# Antibody Fv variants designed against an Actinomycetota single-stranded DNA-binding protein

The target was a single-stranded DNA-binding protein from Actinomycetota.

Target sequence: MSTINSVAISGNLVDNAVLRSTKNGTMVLNFTVAVTERVKGADGAFAERPSYIDCAVFGRRADALSRYLTKGTLAMVQGHLRQLTYTDRQGQRRSKVEVMVEEIDWRTRRQGDAATAA

Starting Fv, with VH and VL each numbered sequentially: VH: EVQLVQSGAEVKKPGESLKISCKGSGYDFELYEIGWVRQMPGKGLEWMGIINPGNSDTRYSPSFQGQVTISADKSITTAYLQWSSLKASDTAMYYCARTLGRDILNWFALWGQGTLVTVSS VL: DIVMTQTPLSSPVTLGQPASISCRSSQSLDHYGLFDKLSWLQQRPGQPPRLLIYEASNRASGVPDRFSGSGAGTDFTLKISRVEAEDVGVYYCMQLLKYPYTFGGGTKVEIK

Structure prediction before any mutation:
């Protein structure tokens, strides 16, 4: 492939990641990262504006990561964008873009804490 | 904790207006959709409609289109279900429910406790 | 509208015995070959509904493993491997593929 498609972002999870399995048994972990930017308004003042970026992890590691990717977790994600084409709840064809996660690291509030912490 | 708390039971007469509420807490309210479900006495569940509090996009079941108004005020993290003129047939339990996740993760994992509405002359 | 048909209407069960509930949709609930957009809900007497199973076979957090979901396309099954007293209630299937979202008519599980 001769195209460029690369994403690197970091931010906090807006809620716990959701683990699901496909019909074929492939595990998928879905989560949303709040990526904050500073935006200068017309008046010159800065405001913080979150962008909510949807991410997916596929395969065995989706299950393993699910216990660590909880609300508020700081995630560092590297991957690529992919388009999902689907029929929406009104029967209309729609598309969305999400990050297909290739590499991920994370930080919890307490380093070394077991998965028992919320 | 993540929860939906609904307003208290209502006793009304036909023709009166009513607005019941569903307050979400413990999560970013505008990121998840809130649906409303009716359960008539002794009957099953009926989906009434849904709202995206982030942009106020609202969808109704055809059975309820024009019969109720669904709205939200994200500044106080509250969704509403409203009638302009109640009928005796509106007597039912009403539930609000939040989606599990965003977009295509639309199954309702979090339910309010319900609001009983009684409409009688 | 997608019509959801549940059978049986009532399922009296001896404690410790299995229960099986069927749900059939008028249209396929398949989402791009990956997921079936069907949920199972439990409503205990006097309580709000509770999510048991999402996307046909995924158990929600906190749901005991005696509950399992199976099926695809238009035919789905909820099984309770060993019914306990706390499982008494009405079970609903619900499709979340397209608006309007629709429920099955419910199946009452009771101890005989």
């Amino acid at each position: 492939m001769s195209t460029i498609n690369s994403v690197a972002i970091s931010g906090n999870l807006v809620d716990n990641a959701v683990l699901r399995s496909t019909k074929n048994g492939t595990m998928v972990l879905n989560f949303t990262v709040a990526v904050t930017e500073r935006v200068k308004g017309a008046d010159g003042a800065f405001a913080e504006r979150p962008s909510y970026i949807d991410c997916a992890v596929f395969g065995r590691r989706a299950d393993a990561l699910s216990r660590y990717l909880t609300k508020g977790t700081l995630a560092m994600v590297q991957g690529h964008l992919r388009q999902l084409t689907y029929t929406d709840r009104q029967g209309q064809r729609r598309s969305k873009v999400e990050v297909m996660v290739e590499e991920i690291d994370w930080r919890t509030r307490r380093q070394g804490d077991a998965a028992t912490a919320a | 904790e993540v929860q939906l708390v609904q307003s208290g039971a209502e006793v009304k007469k036909p023709g009166e207006s009513l607005k019941i509420s569903c307050k979400g807490s413990g999560y970013d309210f505008e990121l998840y959709e809130i649906g409303w479900v009716r359960q008539m006495p002794g009957k099953g569940l009926e989906w009434m409609g849904i709202i995206n509090p982030g942009n106020s996009d609202t969808r109704y079941s055809p059975s309820f289109q024009g019969q109720v108004t669904i709205s939200a005020d994200k500044s106080i993290t509250t969704a509403y279900l409203q009638w302009s003129s109640l009928k005796a047939s509106d007597t039912a339990m009403y539930y609000c429910a939040r989606t599990l996740g965003r977009d295509i993760l639309n199954w309702f994992a979090l339910w309010g406790q319900g609001t009983l509405v009684t409409v009688s002359s | 509208d997608i019509v959801m048909t549940q059978t049986p209407l009532s399922s009296p069960v001896t404690l410790g015995q299995p229960a099986s509930i069927s749900c059939r949709s008028s249209q396929s609930l398949d989402h791009y070959g990956l997921f079936d957009k069907l949920s199972w809900l439990q409503q205990r007497p006097g309580q709000p509904p509770r999510l048991l199973i999402y996307e046909a076979s995924n158990r929600a957090s906190g749901v005991p493993d005696r509950f399992s979901g199976s099926g695809a396309g238009t035919d789905f099954t909820l099984k309770i491997s060993r019914v306990e007293a706390e499982d008494v209630g009405v079970y609903y299937c619900m499709q979340l593929l397209k608006y309007p979202y629709t429920f099955g008519g419910g199946t009452k599980v009771e101890i005989k």

All structures and effects on binding were computational predictions, and none was measured.

(1) The first step, VL Y32E, gave a far tighter predicted grip on the target and was carried into the parent sequence. In CDR-L1, tyrosine had rested against target T85 and Y86 and hydrogen-bonded to T87. Glutamate kept the Y86 contact and the bond to the T87 backbone while adding a salt bridge to target R93. This new charge pairing probably underlay the gain, although VH D103 also acquired a backbone hydrogen bond with target R89.

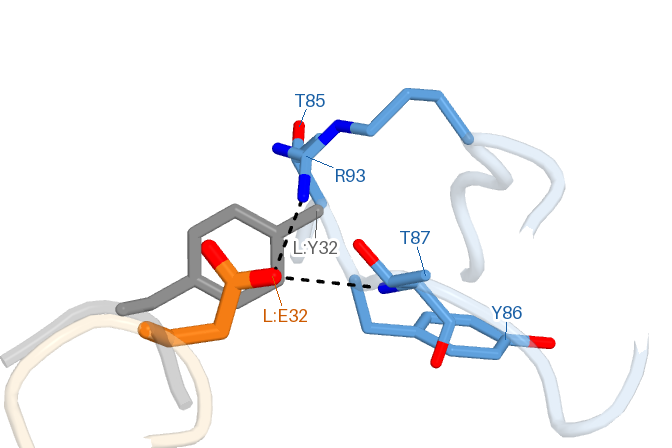
VL Y32E is shown with the old side chain in gray, the new one in orange, and target T85, Y86, T87 and R93 in blue. The close-ups each come from a single predicted structure, whose polar contacts are dashed; the text counts only contacts that most of the models share.

(2) Benchmarked against the parent sequence, VL F35W ranked higher for predicted binding and was retained. The CDR-L1 phenylalanine had lain against target R20, S21 and T22, whereas tryptophan lay against R20 and T22, and some hydrogen bonds disappeared elsewhere. These contacts did not explain the gain, though the broader ring may have covered the arginine more effectively.

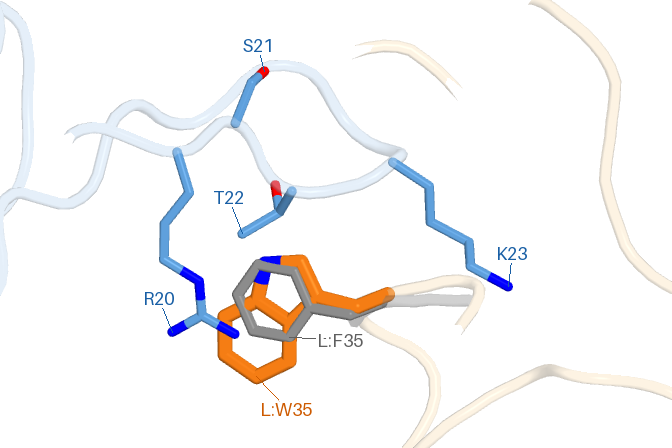
VL F35W is shown beside target R20, S21, T22 and K23.

(3) The computed effect of VH R59Y on binding was neutral, and the parent sequence was kept. The CDR-H2 arginine had leaned on target Q90, which tyrosine only grazed. Elsewhere, VH Y32 gained a hydrogen bond to target D15 and VL L34 lost contact with target T22, so gains and losses may have balanced.

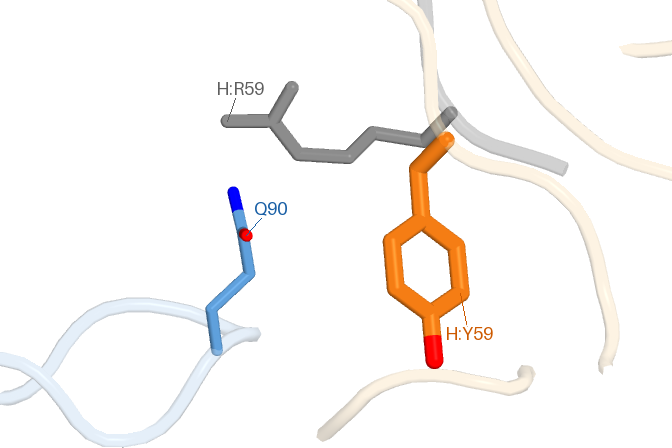
VH R59Y is shown with target Q90.

(4) With VH E33L, the modelled complex seemed more loosely bound, and the mutation was dropped. The CDR-H1 glutamate had formed a salt bridge with R89 in a target loop. Leucine made no stable contact, and VH R59 came away from target Q90. A hydrocarbon side chain apparently could not replace the arginine's charged partner.

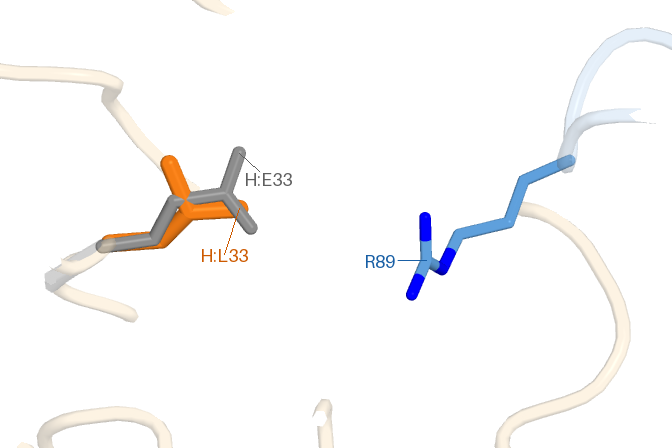
VH E33L is shown with target R89.

(5) The VL K98R variant's predicted grip was about as tight as before, so lysine stayed. From CDR-L3, lysine had only brushed target R89, whereas arginine settled against T87, R89 and G91. The extra contact brought no evident benefit, perhaps because it still placed a positive charge beside a target arginine.

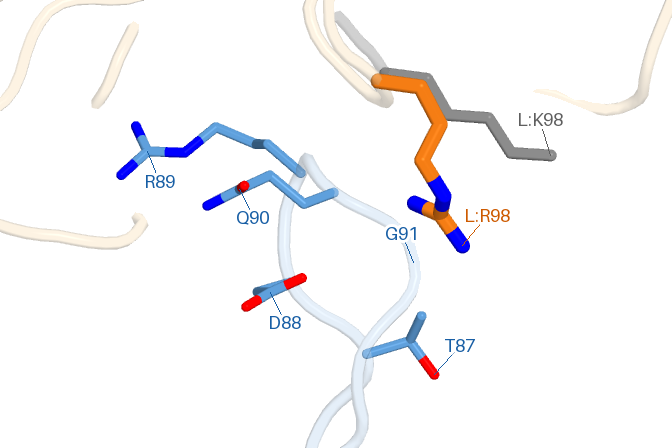
VL K98R is shown alongside target residues T87 to G91.

(6) Compared with the parent sequence, VH R102Y ranked lower for predicted binding and was set aside. The CDR-H3 arginine had contacted target T32 and formed a salt bridge with D54. Tyrosine touched both and hydrogen-bonded to T32, but that bridge was lost, as was the one between VH D103 and target K96. Neutral hydrogen bonds seemed a poor exchange for these ion pairs.

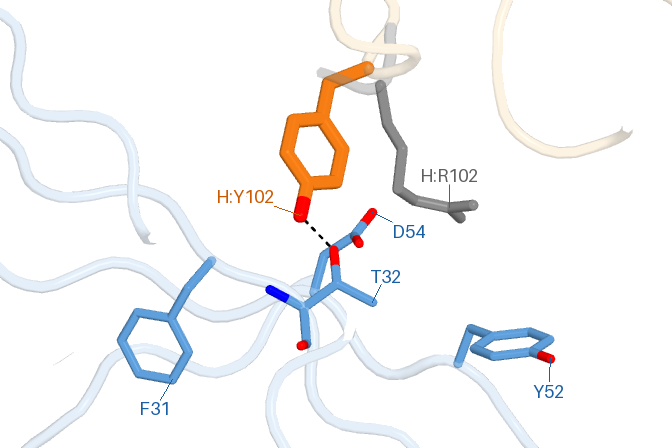
VH R102Y is shown with target F31, T32, Y52 and D54.

(7) The effect of VH D103W was a large reduction in predicted binding, and it was not carried forward. The CDR-H3 aspartate had paired with target K96 while sitting near the like-charged target D54. Tryptophan hydrogen-bonded to D54 and lay against K96, but could not form the salt bridge. VL E32 also lost its bonds to target R93 and the T87 backbone, suggesting that the bulky ring disturbed the wider interface.

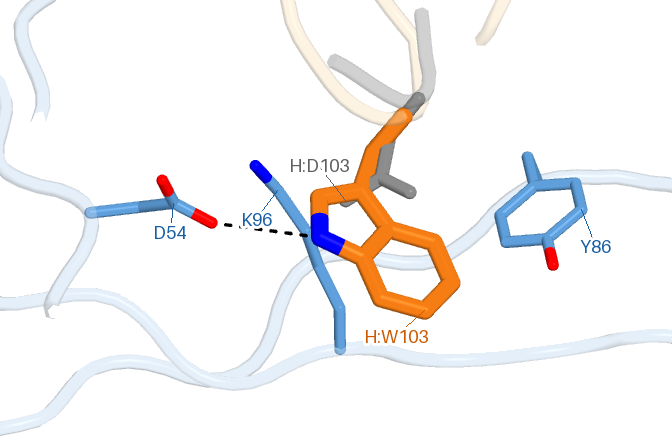
VH D103W is shown among target D54, Y86 and K96.

(8) With VL W35L, the complex was predicted to be more loosely bound, so tryptophan remained. Its ring had covered target R20 and T22, whereas leucine scarcely reached R20 and K23, and neighbouring VL L34 lost its hold on target T22. Since phenylalanine had also ranked below tryptophan, this site appeared to reward a large, flat side chain.

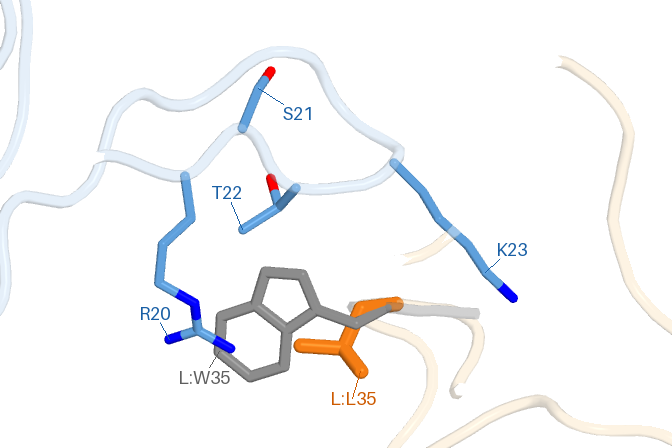
VL W35L is shown beside target R20, S21, T22 and K23.

(9) The VH E33N variant's modelled grip was looser than that of the parent sequence, which was kept. Asparagine gave up the salt bridge to target R89 and found no lasting contact. VH R59 also parted from target Q90, and VL E32 from target Y86 and the T87 backbone. Together with the leucine result, this implied that the position needed negative charge and that polarity alone was insufficient.

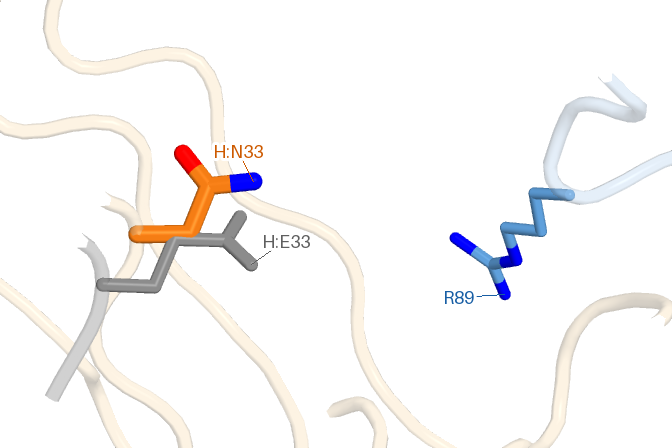
VH E33N is shown with target R89.

(10) Set against the parent sequence, VL L34Y ranked lower for computed binding and was discarded. Both leucine and tyrosine at this CDR-L1 position rested on target T22 and shared a backbone-to-backbone hydrogen bond with target K23. VH D103 and VH N106 even gained contacts with target R89, leaving the decline unexplained.

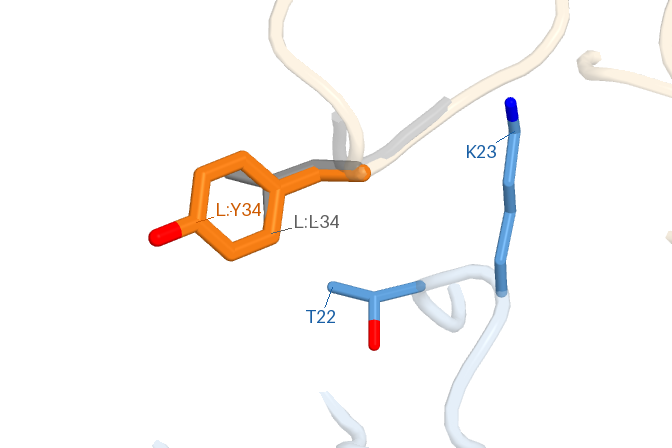
VL L34Y is shown next to target T22 and K23.

(11) The predicted effect of VL E55W was a large loss of binding, and the mutation was rejected. The CDR-L2 glutamate had formed a salt bridge with target R20. The variant could not be placed reliably on the target, so its contacts were unknown. Lost charge pairing and added bulk were both plausible causes.

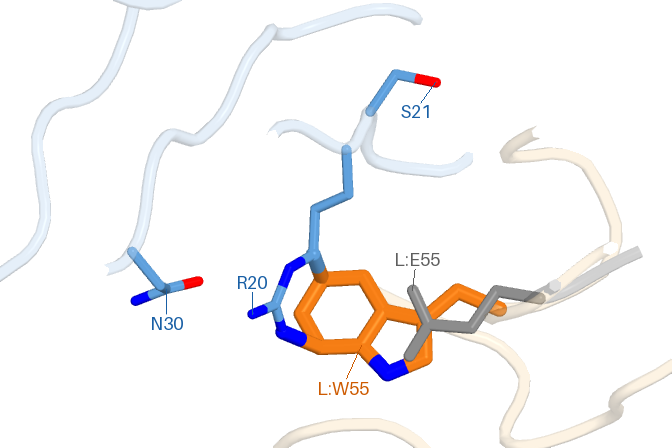
VL E55W is shown with target R20, S21 and N30.

(12) With VH D103Q, the modelled complex appeared less tightly bound, and aspartate was retained. Glutamine removed the like-charge approach to target D54, but forfeited the K96 salt bridge and only skimmed target D54, R89 and K96. Both replacements at this position thus suggested that attraction to the lysine outweighed repulsion from the nearby acid.

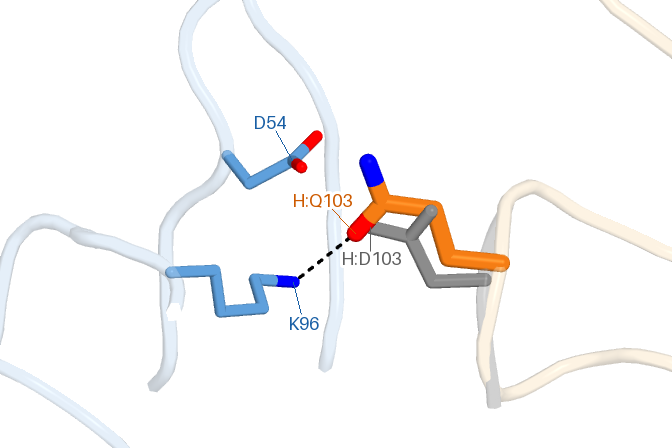
VH D103Q is shown with target D54 and K96.

(13) The VL L34I variant's expected grip was essentially unchanged, and leucine stayed. Isoleucine reproduced the contact with target T22 and the main-chain hydrogen bond to K23. Given the tyrosine result, the position seemed to suit a medium-sized aliphatic side chain, whichever way it branched.

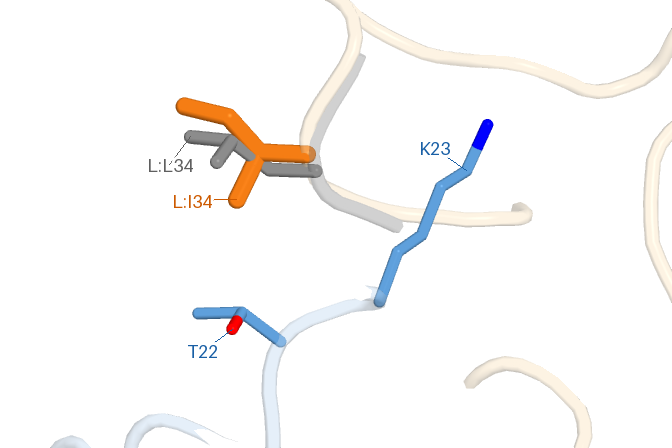
VL L34I is shown next to target T22 and K23.

(14) Benchmarked against the parent sequence, VH D28I ranked higher for predicted binding and was adopted. In the parent sequence, this CDR-H1 aspartate had made only marginal contact with target V14 and Y52. Isoleucine nestled against both, and framework residue VH V2 gained a contact with target K71. A nonpolar side chain probably matched the valine and the aromatic ring better than a carboxylate, which is costly to remove from water.

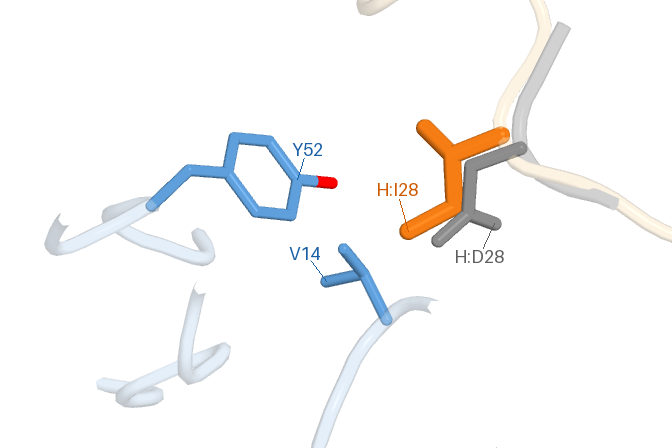
VH D28I is shown beside target V14 and Y52.

The best design of the series combined VL Y32E, VL F35W and VH D28I. It ranked far above the starting Fv for predicted binding, and its interface was modelled with confidence.

Final sequence: VH: EVQLVQSGAEVKKPGESLKISCKGSGYIFELYEIGWVRQMPGKGLEWMGIINPGNSDTRYSPSFQGQVTISADKSITTAYLQWSSLKASDTAMYYCARTLGRDILNWFALWGQGTLVTVSS VL: DIVMTQTPLSSPVTLGQPASISCRSSQSLDHEGLWDKLSWLQQRPGQPPRLLIYEASNRASGVPDRFSGSGAGTDFTLKISRVEAEDVGVYYCMQLLKYPYTFGGGTKVEIK

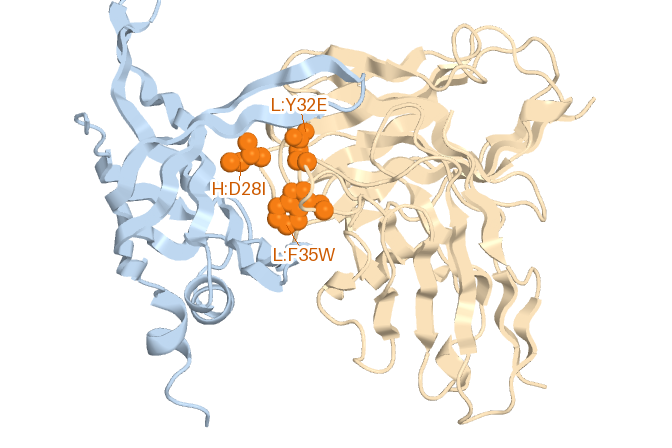
The whole final complex is shown with the target in pale blue, the binder in pale orange, and the side chains that differ from the start as orange spheres.

Overall, the predictions favored a binder that met the target's charged side chains with opposite charges. This meant acidic residues at VL 32, VL 55, VH 33 and VH 103, facing target R93, R20, R89 and K96 respectively, and arginine at VH 102 facing target D54. For packing, they favored a broad aromatic ring at VL 35 over target R20 and T22, a branched hydrophobic residue at VH 28 against target V14 and Y52, and leucine or isoleucine at VL 34. VH 59 and VL 98 each tolerated the one alternative tried. The predictions argued against a smaller residue at VL 35, tyrosine at VL 34, and trading any of these salt bridges for a neutral side chain, above all tryptophan at VH 103 or VL 55.